The target is the cyclic-phosphate processing Receiver domain-containing protein from Micromonosporaceae.

Target sequence: MIVLIDDLRSFVDGRAAEVARSSAAGVALLDRLREHRLDELWLDHDLGGEDTIWPVVAVLERAAFEERPFDVGLILIHSANPSGAAKMGQALRRWGYPVRLAAGSAAVGYRGHT

Starting binder sequence: MSLKEMREFLLEYIKAAAEKAGSMELYNEFKNREFKSQDELYDFFNDYTFKLFKLAKKRKKKKKKKQ

Folding the sequences together gives this model.
């Protein structure tokens, strides 16, 4: 299962993914997928207006705190906000999640049709 | 989420974590703080949750020794 949490962008390479466009939607999506393996989880820092990824990150951290982390193959931080991306990466790695910074990935874009 | 919604969301987690760690003092400190942005709120949340994680692990070890 591939998950993308990004307010505007989508995968432009045709891959199937579950998509959430806000932190609230992202939290609800992760709750629904709690028992699923997430092969890839793509996170953006800025989710529109004052909204950010941080509630989603907190759900991941809570699971690890409770000693049952989400089953995630790789977290990909796809954010143009370099300080937010670095903070996300440090926090999630501290909790044991596998993280890669993926800013500028060609897989995600503003095509509006995917 | 708005800043207010995020604060309420994270505060429920901190409360549960503090109860598990046996340290409501950190929850009360977090509860009484004001934050200017979601980034600032998360920074304190991240620090407090990790402190509570360490305390919870220490408490778990003490319970095993008493058994």

All structures and binding effects described here come from computation, not measurement.

The first design carries the binder mutations L3V, F9V and D39I, and is predicted to bind less strongly than the starting sequence. In helix 1, V3 loses a backbone hydrogen bond to target E50, and V9 no longer reaches target V27, P55 and V59. In helix 3, isoleucine cannot make the aspartate's hydrogen bonds to target H45 and W54. Any of these losses could matter, and the start remains the parent sequence.

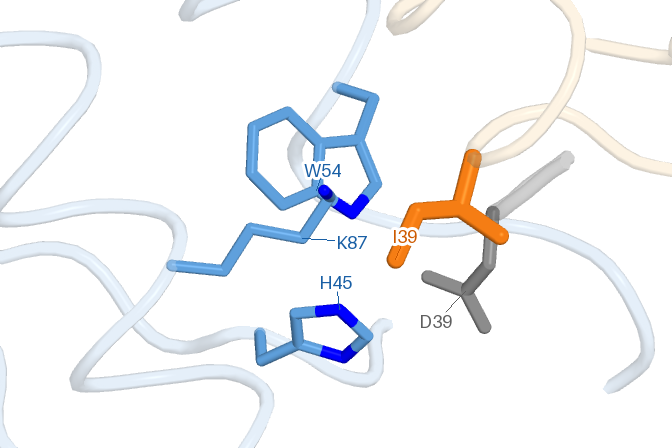
D39I is shown with target H45, W54 and K87, with the old side chain gray, the new one orange and the target's residues blue. In every panel, a dashed line is a polar contact in that particular model; the text goes by what most predictions agree on, which may be fewer bonds.

The predicted effect of K20L, Q38H and L52P together is a large loss of binding. Binder Q38 normally hydrogen-bonds to the target loop at E50 and T52, while K20 and L52 only graze target F65. The variant cannot be placed reliably, so contacts offer no explanation, though a proline within helix 3 may well disrupt it.

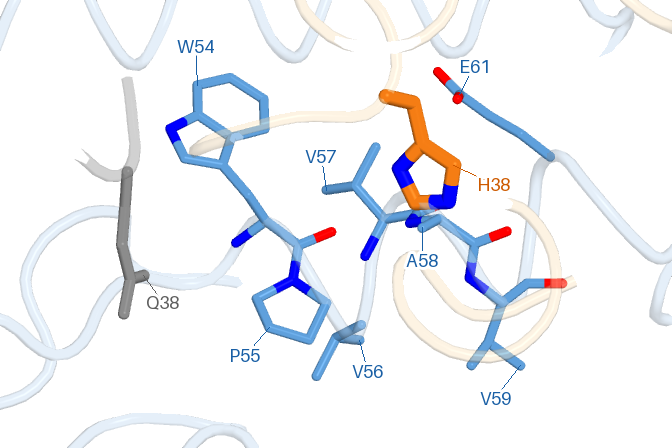
Q38H is shown with target W54, P55, V57, A58 and E61, with the variant laid onto the earlier design's pose.

After M6L, Y13L and Q38I, the binder is expected to bind far more loosely. In the parent sequence, M6 lies against target W54 and P55, Y13 against target R62, and Q38 against target T52. Three contact points change at once and no trustworthy pose emerges, so the blame cannot be apportioned.

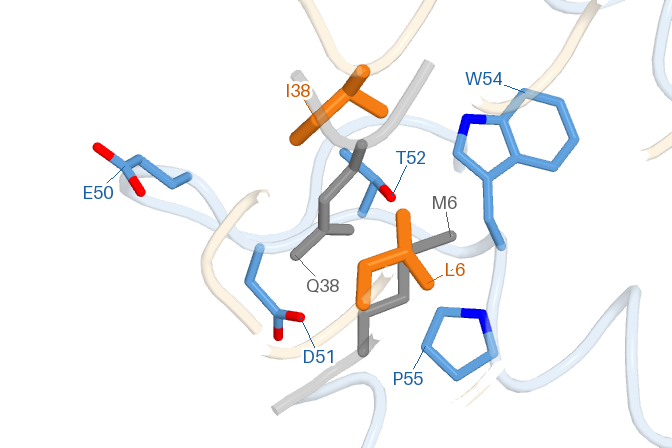
Q38I and M6L are shown with target E50, D51, T52, W54 and P55.

With Y42H in helix 3, the binder's hold is predicted to tighten. The smaller ring gives up target V57 but still rests on W54 and hydrogen-bonds to E61. Two backbone hydrogen bonds are lost elsewhere, while binder N46 gains a hydrogen bond to target E61 and binder D47 a salt bridge to target R94. Histidine may let these polar neighbors settle closer. Y42H joins the parent sequence.

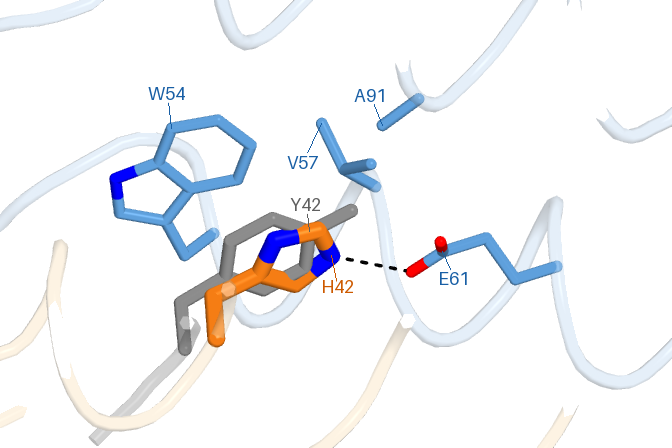
Y42H is shown with target W54, V57, E61 and A91.

The design with Q38K, K51T and F53H is modelled to engage the target far less strongly than the parent sequence does. K38 keeps the bond to the target's E50 backbone but lets go of T52, and binder position 51 makes no lasting contact either way. H53 still meets target F65 and W95, though its more polar ring may suit that aromatic patch poorly.

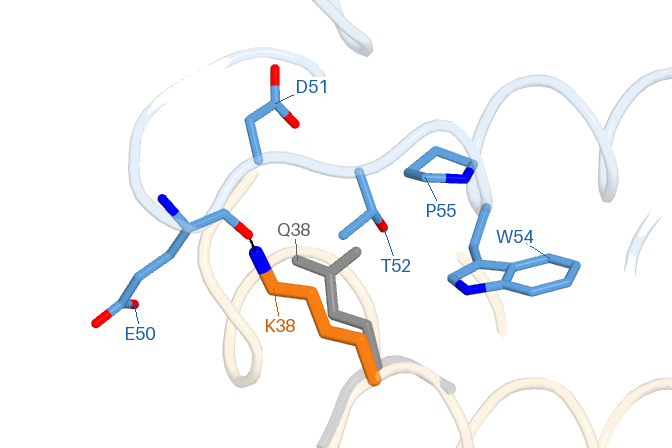
Q38K is shown with target E50, D51, T52, W54 and P55.

For N46S, in helix 3, the prediction is that binding deteriorates. Serine retains the hydrogen bonds to target E61 and R94 but loses the asparagine's contact with target A91. This suggests that filling the space matters here as well as pairing the polar groups.

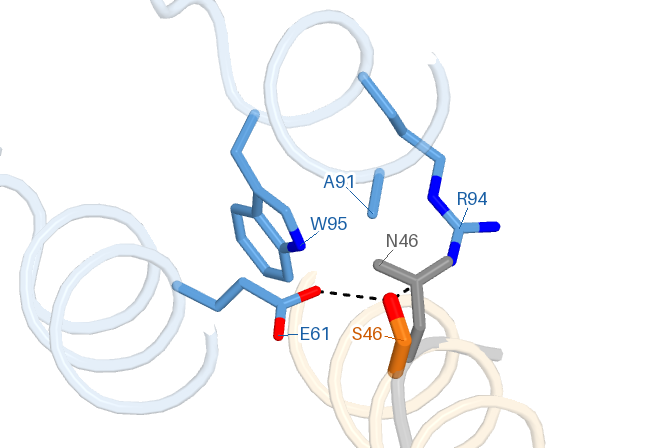
N46S is shown with target E61, A91, R94 and W95.

The A17V, D43E and T49I variant is predicted to bind much less strongly. V17 stays on target F65, and I49 gains packing against target E61 and W95. E43 drops the salt bridge to target K87, which binder D39 picks up. The contacts hardly explain so large a loss, although two β-branched side chains, each bulkier than the one it replaces, may fit awkwardly.

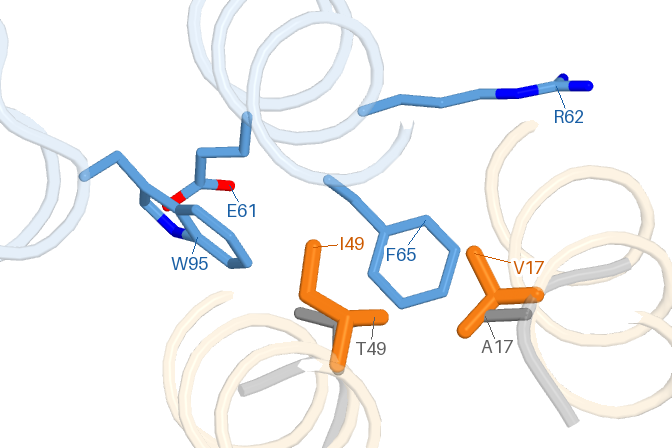
T49I and A17V are shown with target E61, R62, F65 and W95.

The computed result for A17L, in helix 1, is a loss of binding. Leucine touches target F65 as alanine does, and the binder even adds contacts from F45 to target E61 and from L52 to target F65. The contacts give no clear cause, but a small residue may let the helix sit more comfortably against that ring.

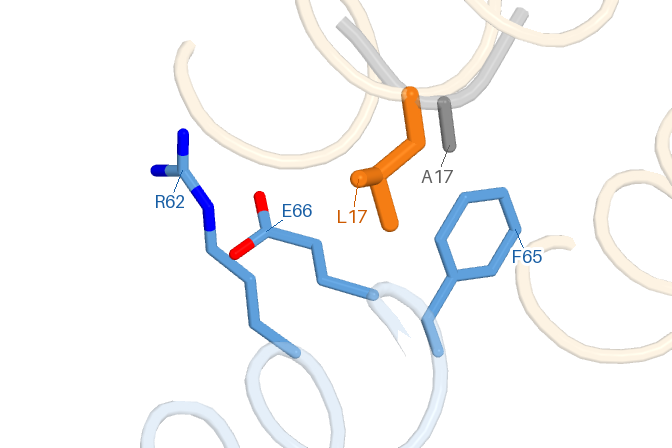
A17L is shown with target R62, F65 and E66.

After Q38M, D47A and F53I, the binder is expected to bind much more loosely. Methionine forfeits the hydrogen bonds to target E50 and T52, alanine removes the salt bridge to target R94, and I53 trades target F65 for R94 while keeping W95. The whole pose shifts, separating binder M6 from target W54 and binder D39 from target H45, so the damage seems to spread beyond the mutated sites.

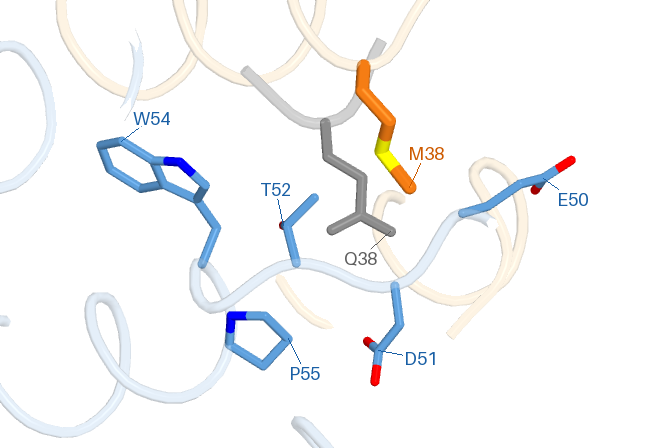
Q38M is shown with target E50, D51, T52, W54 and P55.

With F53Y in helix 3, the binder's hold is expected to stay about the same. The ring remains against target F65 and W95, and its hydroxyl adds a hydrogen bond to target E67. That bond may do little more than replace bonds to water. The parent sequence keeps F53.

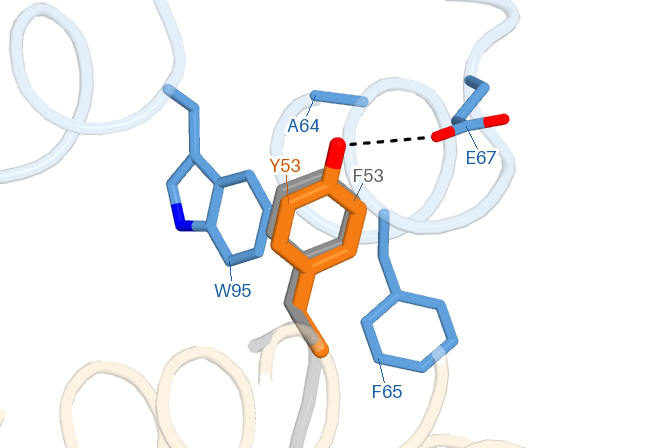
F53Y is shown with target A64, F65, E67 and W95.

The design with M1K, Y13S and F45I is predicted to engage the target far less strongly than the parent sequence does. Beforehand, binder M1 covers target P55 and makes backbone hydrogen bonds to S23 and D51, binder Y13 spans target A58, V59 and R62, and binder F45 sits on target A58. The variant has no dependable pose, so lost hydrophobic packing is only a plausible cause.

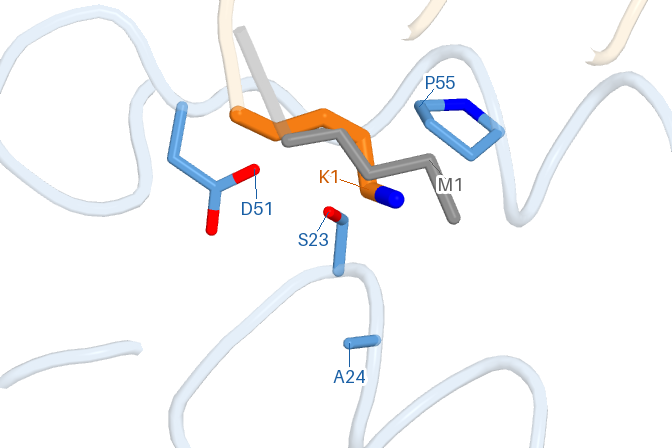
M1K is shown with target S23, A24, D51 and P55.

For D47E, in helix 3, predicted binding holds roughly steady. Glutamate keeps the salt bridge to target R94, whose flexible side chain can presumably accommodate the extra methylene. The mutation is not carried forward.

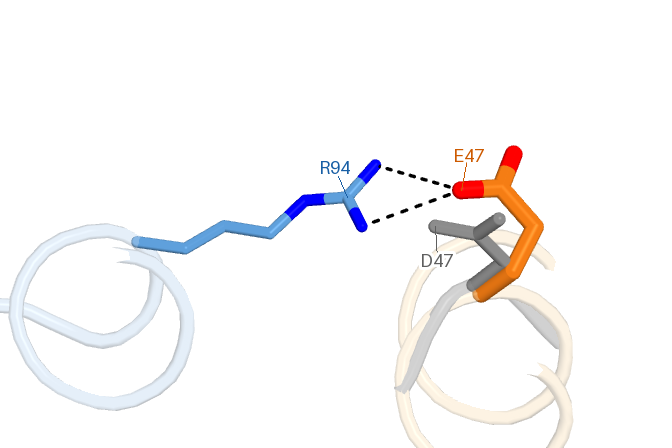
D47E is shown with target R94.

The D39Q variant is modelled to bind far less strongly. Glutamine lies against target W54 and K87 but makes neither of the aspartate's hydrogen bonds to target H45 and W54. Isoleucine loses the same pair in the first design, and this single mutation suggests that a short carboxylate is particularly well placed to accept bonds from those two rings.

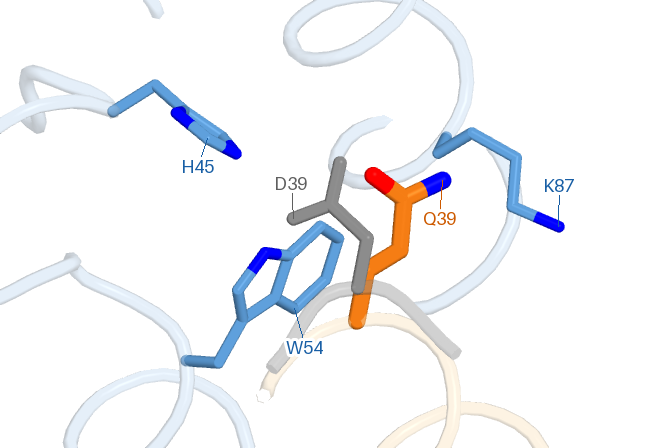
D39Q is shown with target H45, W54 and K87.

The predicted effect of Q38P is essentially no change in binding. Proline stays against target T52 without the hydrogen bonds to E50 and T52, and is probably tolerated because it sits at the start of helix 3. Those bonds therefore look dispensable, which cautions against blaming position 38 for the earlier combined losses. The parent sequence keeps Q38.

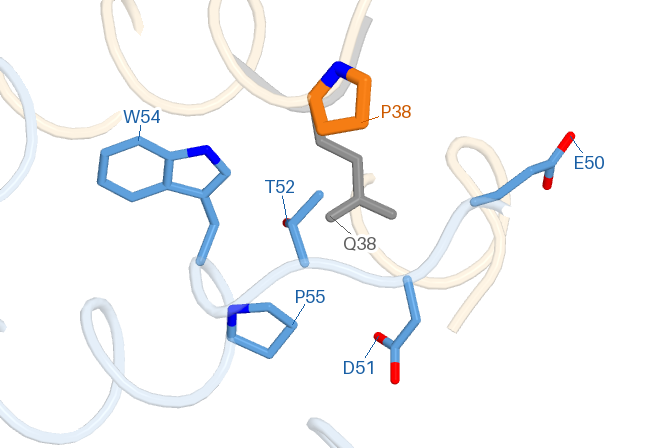
Q38P is shown with target E50, D51, T52, W54 and P55.

After D43Y, in helix 3, the binder is predicted to bind more tightly. The tyrosine makes no persistent contact with the target, and the salt bridges from binder D43 to target K87 and binder D47 to target R94 both go. Target K87 pairs with binder D39 instead. That may help, but the same switch accompanies a large predicted loss in the design containing D43E, so the contacts do not fully explain the gain. D43Y joins Y42H in the parent sequence.

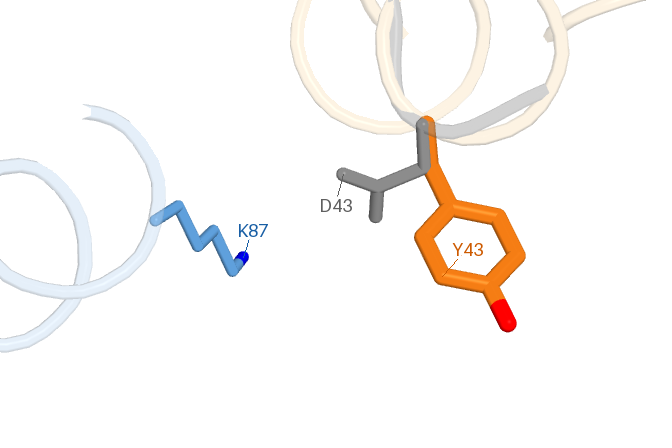
D43Y is shown with target K87.

With M6I in helix 1, the binder's hold is predicted to loosen greatly. Isoleucine keeps target P55 but touches D51 in place of W54, and binder H42 loses its packing against target E61. Methionine's long, unbranched chain seems to reach the tryptophan in a way that isoleucine cannot.

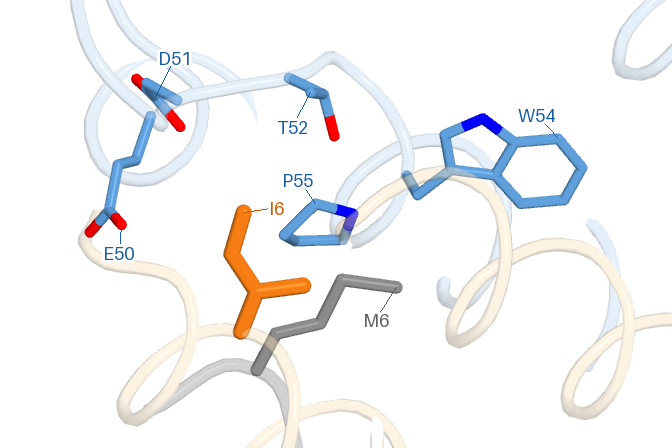
M6I is shown with target E50, D51, T52, W54 and P55.

The design with L10F, Y13I and T49L is modelled to engage the target more strongly than the parent sequence does. Where L10 only brushes target A58, F10 covers target W54, P55 and A58. L49 likewise turns a marginal contact into packing against target E61, F65 and W95. I13 keeps target R62 but gives up A58 and V59. Better burial of the two hydrophobic patches probably outweighs that retreat, though no single mutation can take the credit. All three enter the parent sequence.

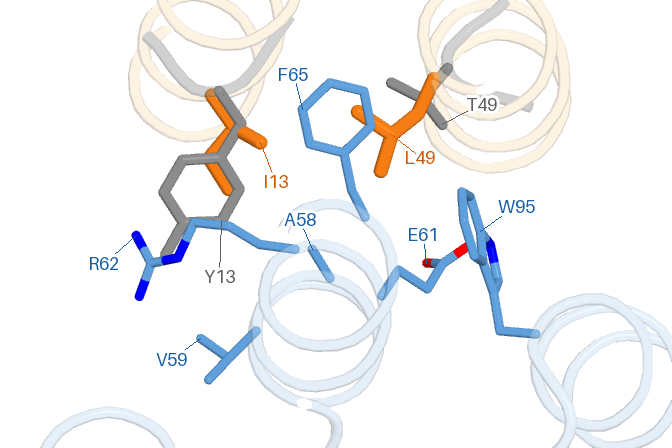
Y13I and T49L are shown with target A58, V59, E61, R62, F65 and W95.

For F10D, F45L and L52V together, predicted binding deteriorates sharply. D10 abandons target W54 and P55 and brings a charge to a nonpolar surface, which is probably costly. L45 keeps target A58 but loses E61, while V52 gains contact with target F65. Binder M6 also slips off target W54, and binder D39 loses its bond to target H45.

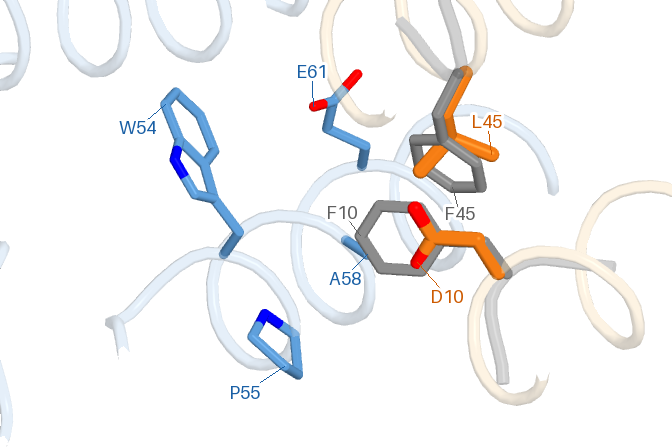
F10D and F45L are shown with target W54, P55, A58 and E61.

The M1A, Q38M and F45Y variant is expected to bind far less strongly. A1 keeps the backbone bond to target D51 but loses S23 and P55, and M38 only skims the target. Y45 adds a hydrogen bond to the backbone of target A58, yet binder L3, F9 and K20 lose contacts with target E50, V27 and F65, respectively. Helix 1 appears less well seated, though which mutation is responsible is unclear.

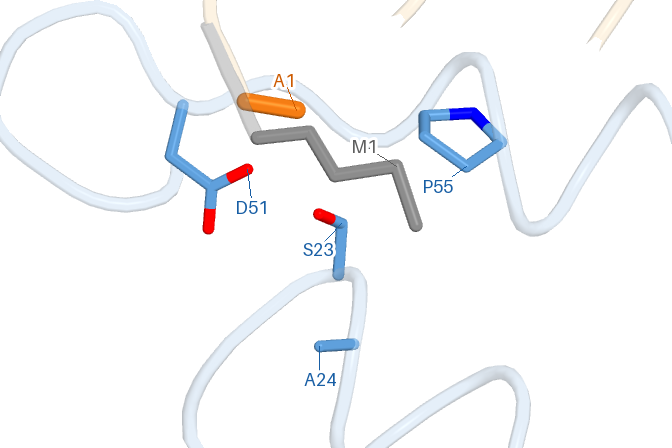
M1A is shown with target S23, A24, D51 and P55.

The best design overall carries L10F, Y13I, Y42H, D43Y and T49L. It is predicted to bind far better than the start, and its interface is modelled with confidence.

Final binder sequence: MSLKEMREFFLEIIKAAAEKAGSMELYNEFKNREFKSQDELHYFFNDYLFKLFKLAKKRKKKKKKKQ

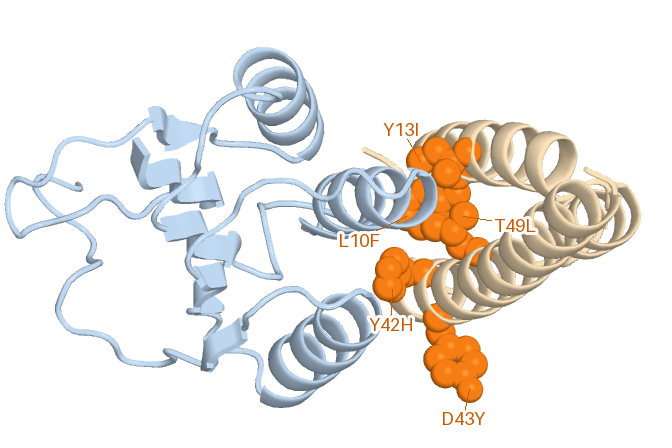
The final complex is shown with the target pale blue, the binder pale orange and the side chains that differ from the start as orange spheres.

The predictions favor a binder that covers two hydrophobic patches on this target. Around target W54, P55 and A58, they favor a flexible methionine at binder position 6, alongside M1 and phenylalanines at 9, 10 and 45. Around target F65 and W95, they favor a small alanine at binder position 17, leucine at 49 and phenylalanine or tyrosine at 53, with the untested F50 alongside. The evidence for positions 1, 9, 10, 45 and 49 comes only from combined mutations.

Among the polar contacts, the predictions favor binder D39 for target H45, W54 and K87, binder H42 for target W54 and E61, and binder N46 for target E61, A91 and R94. Either acidic residue serves at binder position 47, whose salt bridge to target R94 is back in the final model. Position 38 accepts glutamine or proline, and position 43 does better with tyrosine than aspartate, for uncertain reasons. The changes to avoid in the binder are losing the carboxylate at 39, β-branching at 6, adding bulk at 17 and shortening 46, and probably also placing a charge at 10 or a proline in the middle of helix 3.